Editing a nanobody against a bacterial anti-sigma factor antagonist

The starting design is a nanobody that sits across helices and adjoining loops of its target, a bacterial anti-sigma factor antagonist. All structures and binding outcomes here come from computation, and none has been measured.

Target: MASDVTRFNIQTIDGVTIAKFIDNRILDEATIQVIGEQMYRLVDDHGLRKVVLDFESVEHLSSAALGKLINMKKKMDAAGGQLAMCSLRSELLKIFKVTKLTKVFDIHASVEKALKGF

Starting nanobody: EVQLLESGGGEVQPGGSLRLSCAASGFTFRVLVSSWYRQAPGKQREWVSEIILGRYIFYAESVKGRFTISRDNAKNTLYLQMSSLRAEDTAVYYCAKLSLGEFLDGKEHWGQGTLVTVKP

A model of the two together, with the target as the first chain:
């Protein structure tokens, strides 16, 4: 029941899928599992290979949520796809910097800037 | 407790090769980055190479094409294969690992170092 709640707003621009997180706080384990599953289905079930994750609404992440993002990057790379992230608030971007994930994830200030890399 | 133990250092002729090893134990958190650093006498410690998320490999420009970082997951060991060694590669080489802490902080762990000397 809770796992059926849509956690992303999806739109497509020029063949690129923009998955915008709906949740402000991605901290609860059950919510994190659902978000991970829905995110992975973009690649696994829908075959999407050009994806932007939009963090505009996201205020907080847990380490478990970060683990889901790491797995998504690995999944996209294995599928030969392209994954970008955008609109990370400064607090969250700091986390990506201290963990050196800015060297691995393609991160942009906005959806518009992320789309330019496709 | 986390332990990193480097080995494989020694003396080598210019143009020679050497393989450094770093055996890891005691990690209870996800390791995000495995790295090699070096420090020559009188100089600041400098980054040499790293593997991020077990897949994404980067090298300092000064060693690119001569050094190869790798790992053996079964042995929980990180390697640095050094070839075409030069006098400027003389340094103490350190293994370092960055793990993801409970509070989304990066926790650095360091070995004791192993000395590599490239003879004149």
């Amino acid at each position: 029941m809770a796992s059926d709640v849509t956690r992303f707003n999806i739109q497509t621009i020029d063949g690129v899928t923009i998955a915008k997180f709906i949740d402000n706080r991605i901290l609860d384990e059950a919510t994190i599992q659902v978000i991970g599953e829905q995110m992975y289905r973009l690649v696994d079930d829908h075959g999407l290979r050009k994806v932007v994750l939009d963090f505009e609404s996201v205020e907080h992440l847990s380490s478990a949520a970060l683990g889901k993002l790491i797995n998504m990057k690995k999944k996209m790379d294995a599928a030969g796809g392209q994954l970008a992230m955008c609109s990370l608030r400064s607090e969250l971007l700091k986390i990506f910097k201290v963990t050196k994930l800015t060297k691995v994830f393609d991160i942009h200030a906005s959806v518009e800037k992320a789309l330019k890399g496709f | 407790e986390v332990q990193l133990l480097e080995s494989g250092g020694g003396e080598v002729q210019p143009g020679g090769s050497l393989r450094l090893s770093c055996a890891a134990s005691g990690f209870t958190f996800r390791v995000l980055v495995s790295s090699w650093y070096r420090q020559a006498p009188g100089k600041q410690r400098e980054w040499v190479s790293e593997i991020i998320l077990g897949r994404y490999i980067f090298y300092a420009e000064s060693v690119k094409g001569r050094f190869t970082i790798s790992r053996d997951n079964a042995k929980n060991t990180l390697y640095l294969q050094m070839s075409s060694l030069r006098a400027e590669d003389t340094a103490v080489y350190y293994c370092a690992k960055l793990s993801l802490g409970e509070f989304l902080d990066g926790k650095e762990h360091w070995g004791q170092g192993t000395l590599v000397t490239v003879k004149p």

Numbering runs sequentially along each chain, without an antibody scheme, and residues belong to the nanobody unless marked as the target's. Of its three binding loops, CDR1 rests on target T99 and K100. CDR2 meets target I70, L101, V104 and several lysines, while CDR3 reaches target L61, S63, L66 and I95. Each round edits the current lead, the best design so far, and is compared with it.

Round 1. E102 in CDR3 has no lasting target contact. What does E102P do?

Prediction: The variant is predicted to bind better and becomes the current lead. P102 only grazes target S63, so proline may help by stiffening the loop.

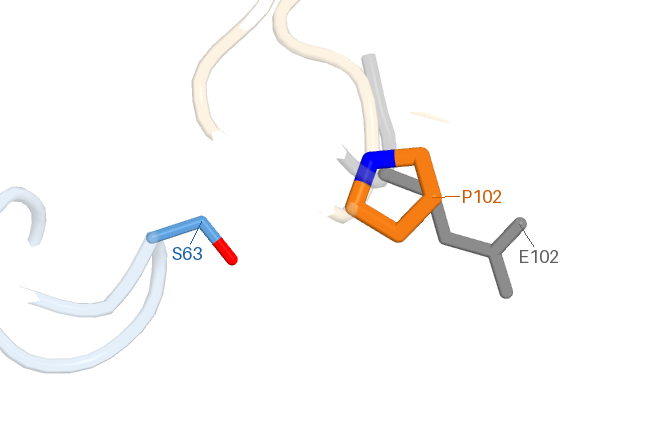
E102P beside target S63, with the old side chain gray, the new one orange and target residues blue. These views use one predicted model apiece and draw its polar contacts as dashes; the text counts only contacts that most of the models share.

Round 2. G106 in CDR3 also lacks a steady contact. How does G106A fare?

Prediction: Predicted affinity increases, and the edit is kept. A106 brushes target V98 and T99. The backbones of G101 and P102 gain hydrogen bonds to target S63, although L53 loses one to target K74 and L100 loosens. Alanine, being less flexible, may settle CDR3 into a better shape.

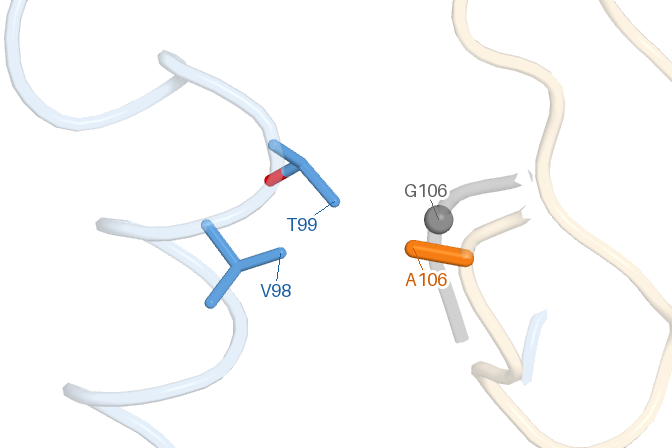
G106A with target V98 and T99.

Round 3. S99 in CDR3 has no regular partner on the target. What follows from S99E?

Prediction: This design is predicted to bind worse and is dropped. E99 finds no partner either, so contacts do not explain the result.

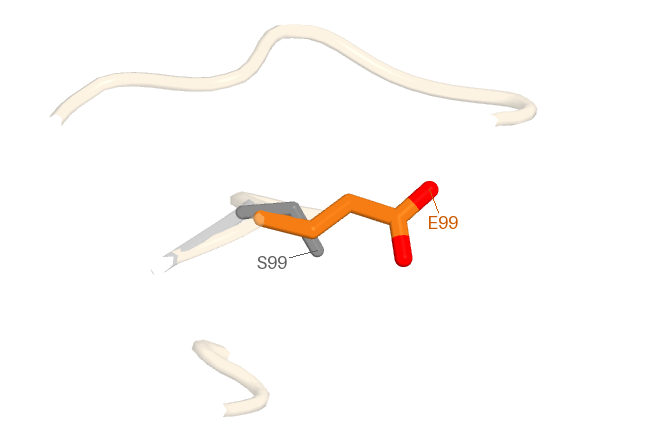
S99E, with no target residue near enough to draw.

Round 4. The backbone of G101 in CDR3 hydrogen-bonds to target S63. What about G101S?

Prediction: Predicted affinity is about unchanged, so the current lead stays. S101 merely skims target S63, both backbone bonds to that residue disappear, and I52 and L104 lose some packing. Why this costs so little is unclear.

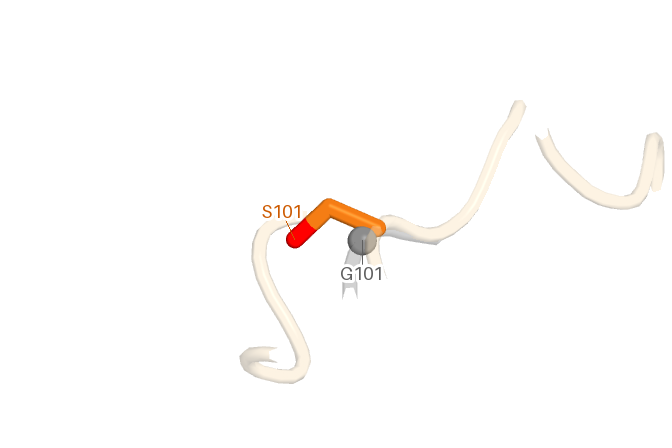
G101S, with no target residue in drawing range.

Round 5. Y56 in CDR2 lies against target K73 and V104 and hydrogen-bonds to target D77. L98 in CDR3 rests on target T99. What do Y56M and L98F do together?

Prediction: Predicted affinity decreases sharply, and the pair is discarded. No reliable bound arrangement emerges. Losing tyrosine's ring, adding bulk at 98, or both could be responsible.

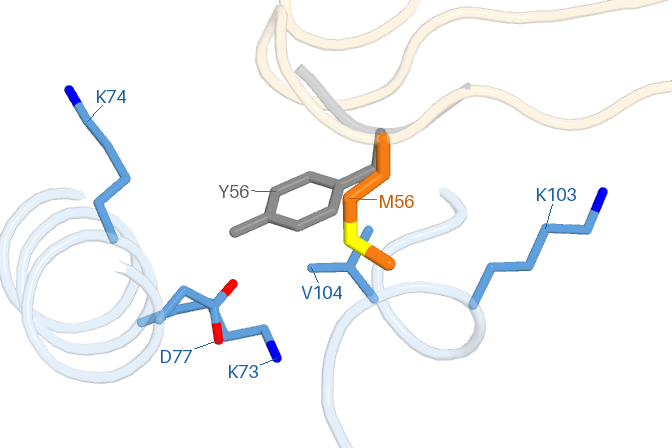
Y56M overlaid on the earlier pose, with target K73, K74, D77, K103 and V104.

Round 6. L104 in CDR3 nestles among target L61, S62, S63, L66 and I95. What if L104F accompanies Y56L, which replaces the ring beside target K73 and V104?

Prediction: The pair is predicted to bind far worse and is dropped. Its position on the target is uncertain. Both new side chains are hydrophobic, which suggests that shape or tyrosine's hydroxyl also matters.

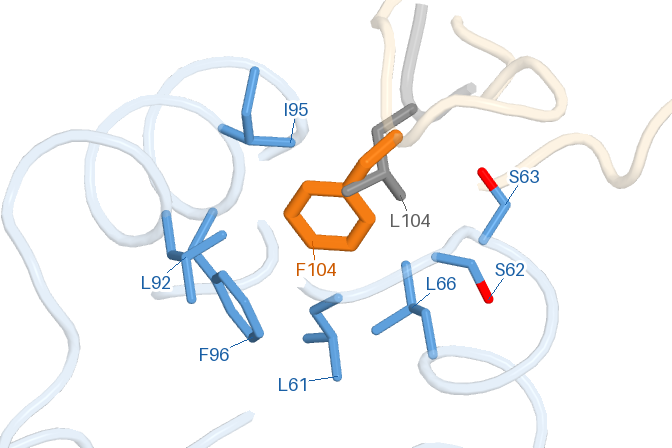
L104F with target L61, S62, S63, L66, L92, I95 and F96.

Round 7. L100 in CDR3 lightly touches target S63, L66 and T99. How does L100P fare with Y56R, next to target K73, D77 and V104?

Prediction: Predicted affinity decreases steeply, and neither edit is kept. The nanobody cannot be placed with confidence. Arginine may repel the target's lysines, and proline may distort CDR3.

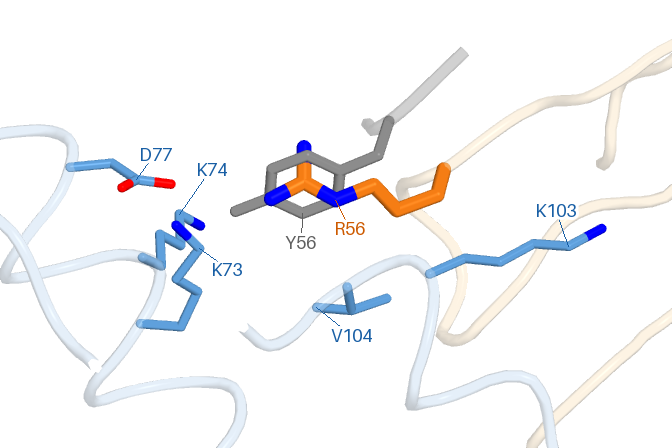
Y56R with target K73, K74, D77, K103 and V104.

Round 8. V33 in CDR1 leans on target K100, and E50 in CDR2 forms salt bridges with target K100 and K103. What comes of V33Q with E50D?

Prediction: The variant is predicted to bind worse and is set aside. Those contacts survive, and Y37 adds a hydrogen bond to target K100, so the contacts offer no clear explanation.

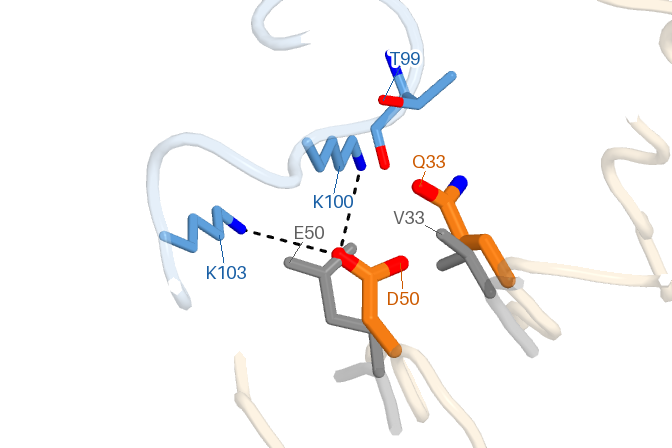
E50D and V33Q with target T99, K100 and K103.

Round 9. What does L104F do alone, where leucine meets target L61, S62, S63, L66 and I95?

Prediction: Predicted affinity decreases, so leucine stays. The ring reaches target L92 and F96 but leaves target S63, which also loses its backbone bond with P102. The extra bulk probably displaces the loop.

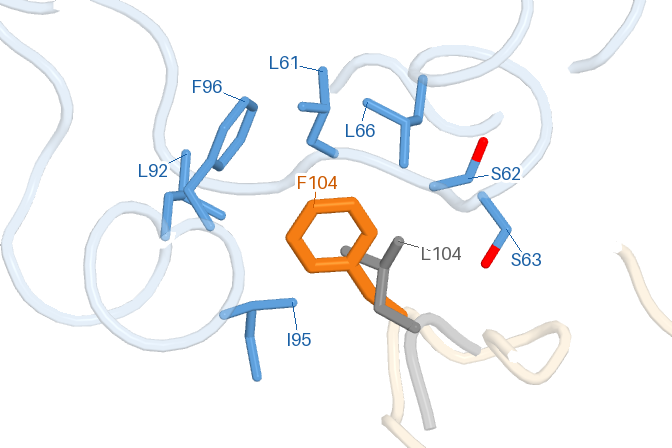
L104F amid target L61, S62, S63, L66, L92, I95 and F96.

Round 10. Y56T replaces the ring against target K73 and V104, and L104Y replaces the leucine against target L61, L66 and I95. What is their joint effect?

Prediction: This variant is predicted to bind much worse and is rejected. It has no dependable placement. Threonine may be too short, or tyrosine too large and polar for its hydrophobic surroundings.

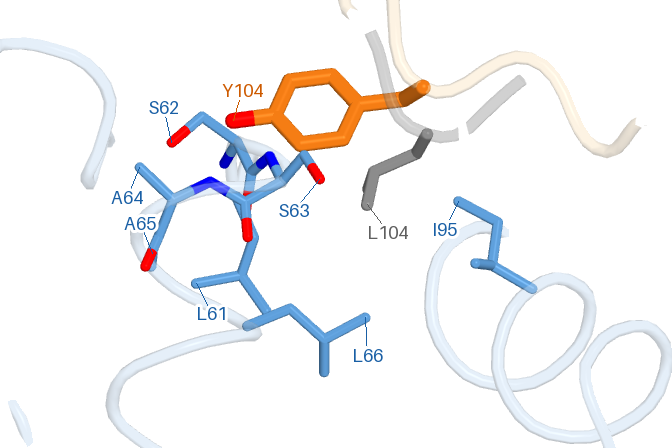
L104Y overlaid on the earlier pose, with target L61 through L66 and I95.

Round 11. E50 pairs with target K100 and K103. What happens with E50V?

Prediction: Predicted affinity decreases greatly, and E50 remains. No convincing complex is modelled. Valine cannot form salt bridges, so the two lysines probably lose an important countercharge.

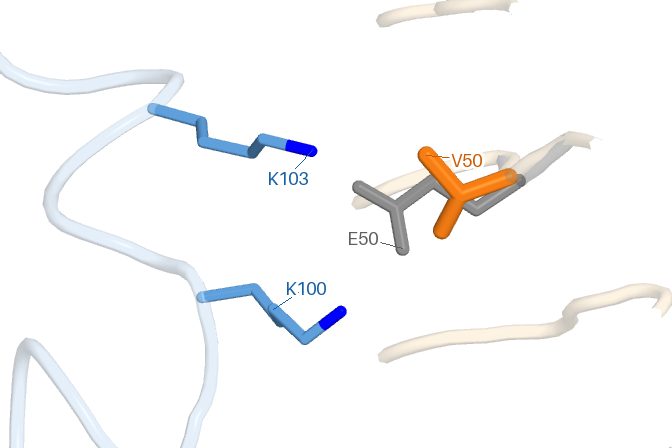
E50V overlaid on the earlier pose, with target K100 and K103.

Round 12. R55 in CDR2 lies against target K74, which is also positive, and L98 touches target T99. What about R55L with L98Y?

Prediction: The combination is predicted to bind far worse and is dropped. L55 still meets target K74, while Y98 has no steady contact. New hydrogen bonds from Y37 and L53 apparently fail to compensate, and either edit could contribute.

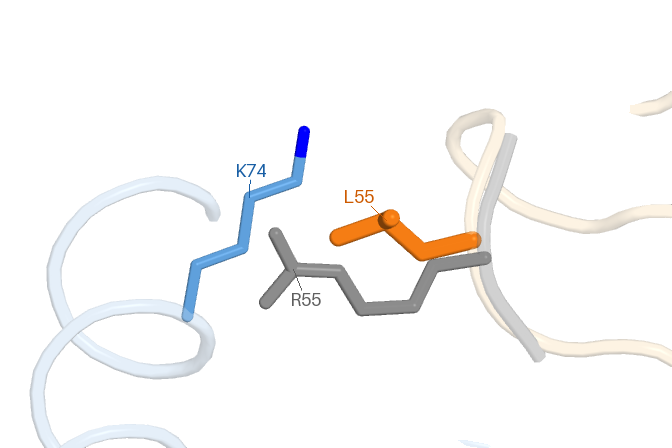
R55L with target K74.

Round 13. L32 in CDR1 and L98 both rest on target T99. How do L32P and L98F fare?

Prediction: A large decrease in predicted affinity rules out the pair. P32 loses contact, F98 only brushes target V98, and both backbone bonds to target S63 vanish. Disturbing these leucines may shift CDR3 as a whole.

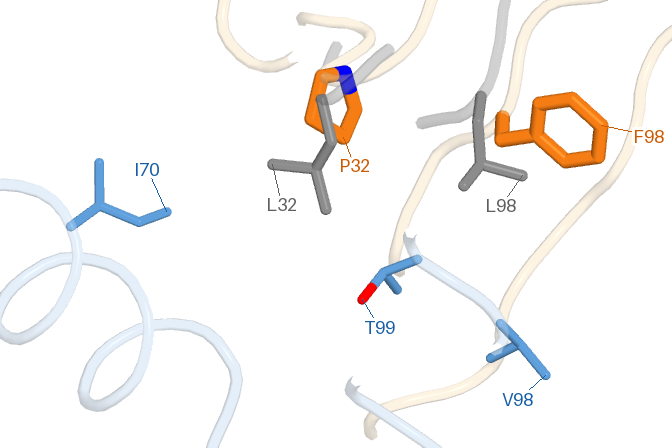
L98F and L32P with target I70, V98 and T99.

Round 14. I52 in CDR2 sits against target K100, K103 and V104. What does I52E do?

Prediction: It is predicted to bind much worse, so I52 stays. No trustworthy pose results. Despite the nearby lysines, this spot probably needs a hydrophobic side chain against their carbon stems and the valine.

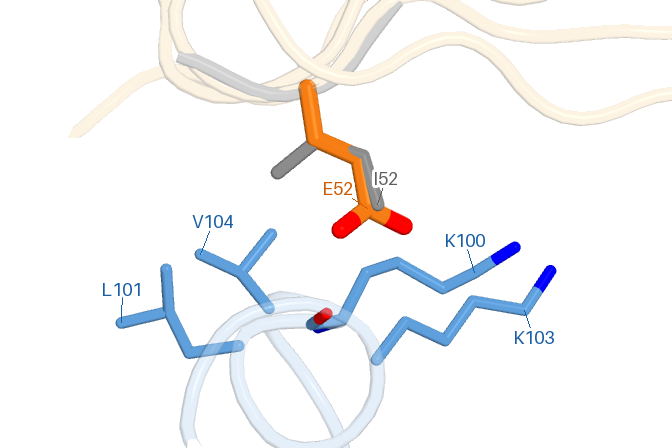
I52E overlaid on the earlier pose, with target K100, L101, K103 and V104.

Round 15. L98 contacts target T99. What is the effect of L98Y alone?

Prediction: Predicted affinity decreases, and the current lead holds. Y98 just grazes target V98, while Y37 gains a hydrogen bond to target K100. A ring seems to fit poorly here, consistent with rounds 5, 12 and 13.

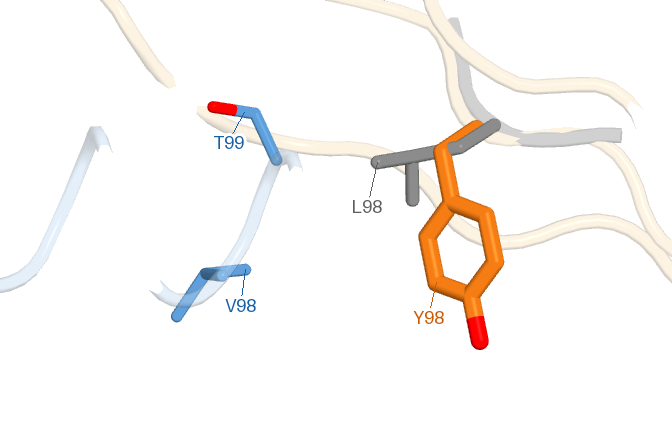
L98Y with target V98 and T99.

Round 16. L104 covers target L61, S62, S63, L66 and I95. What follows from L104G?

Prediction: The design is predicted to bind worse and is not kept. G104 only skims target S63 and I95. Closer L100 packing and a salt bridge from R55 to target D77 apparently cannot replace leucine's hydrophobic surface.

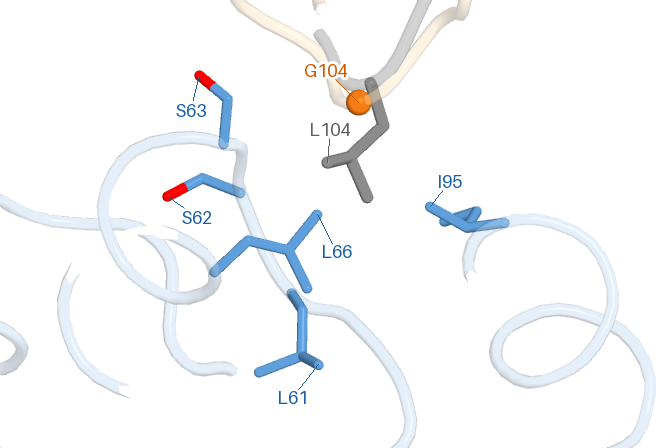
L104G with target L61, S62, S63, L66 and I95.

Round 17. R55 lies against target K74, and the G101 backbone bonds to target S63. What do R55G and G101S do together?

Prediction: Predicted affinity increases greatly, making this the current lead. G55 has no steady contact, and S101 keeps the backbone bond. V33, E50 and L53 gain packing on target T99, K100 and L66 respectively. I52 and L53 each give up a contact, and Y56 loses its bond to target D77. Since G101S alone changed little, R55G probably matters, alone or with serine. It may relieve charge repulsion, and glycine's flexibility may let CDR2 resettle in a way that leucine in round 12 could not.

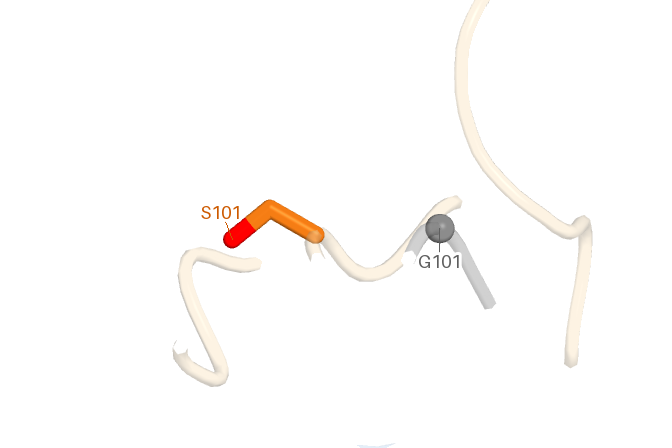
G101S, with no target residue close enough to show.

Round 18. The P102 backbone now hydrogen-bonds to target S62 and S63, and L104 touches target L61, S63 and I95. What about P102D with L104G?

Prediction: The pair is predicted to bind far worse and is discarded. Its bound position is unresolved. L104G was unfavorable alone, and losing proline may loosen the loop further.

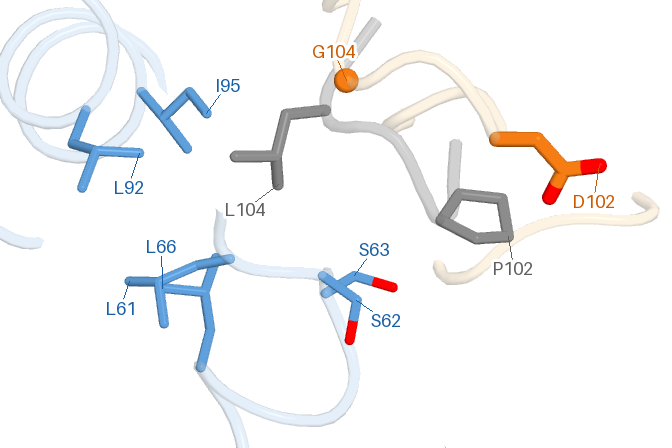
L104G and P102D with target L61, S62, S63, L66, L92 and I95.

Round 19. P102E restores the starting residue where proline's backbone bonds to target S62 and S63. How does it fare?

Prediction: Predicted affinity decreases, so proline stays. E102 makes only glancing contact with both serines, and L98 slips off target V98. This supports the idea that proline holds the loop in shape.

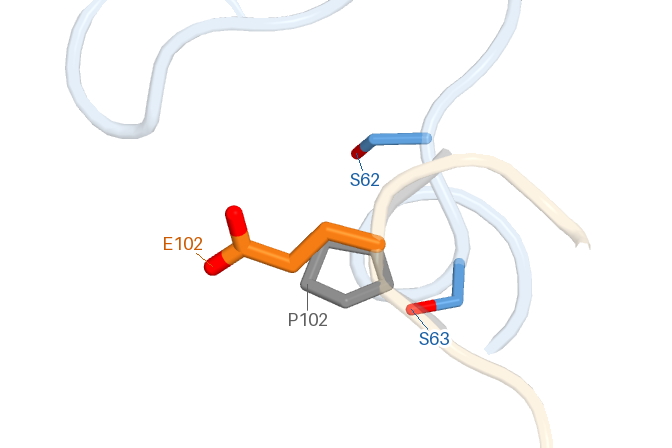
P102E with target S62 and S63.

The best design overall comes from round 17. It carries R55G, G101S, P102's proline from E102P, and G106A. It is predicted to bind far better than the start, with a confidently modelled interface.

Final nanobody: EVQLLESGGGEVQPGGSLRLSCAASGFTFRVLVSSWYRQAPGKQREWVSEIILGGYIFYAESVKGRFTISRDNAKNTLYLQMSSLRAEDTAVYYCAKLSLSPFLDAKEHWGQGTLVTVKP

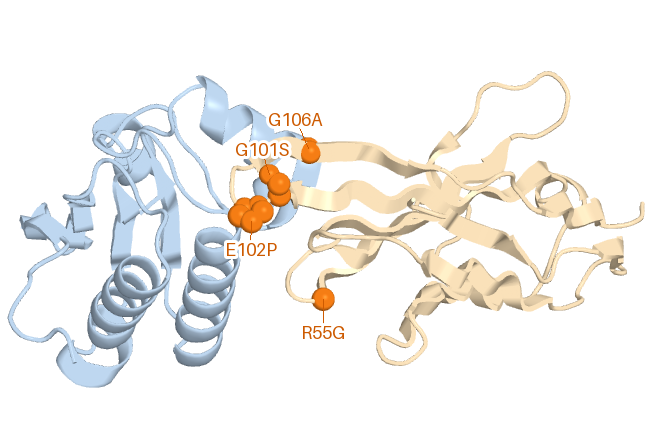
The final complex, with the target pale blue, the nanobody pale orange and side chains that differ from the start as orange spheres.

Against this target, the predictions favor a CDR2 with glutamate at 50 facing target K100 and K103, and hydrophobic isoleucine at 52. Tyrosine at 56 and leucine at 32 look worth keeping, although both were changed only alongside other edits. Glycine at 55, tested with serine at 101, is preferred over arginine near target K74.

In CDR3, they favor proline at 102 and alanine at 106, which appear to position the backbone for hydrogen bonds to target S62 and S63. Leucine suits 98, against target V98, and 104, against target L61 and I95. They argue against aromatic rings at 98 or 104, glycine at 104, an acid at 52 or 99, and loss of the negative charge at 50.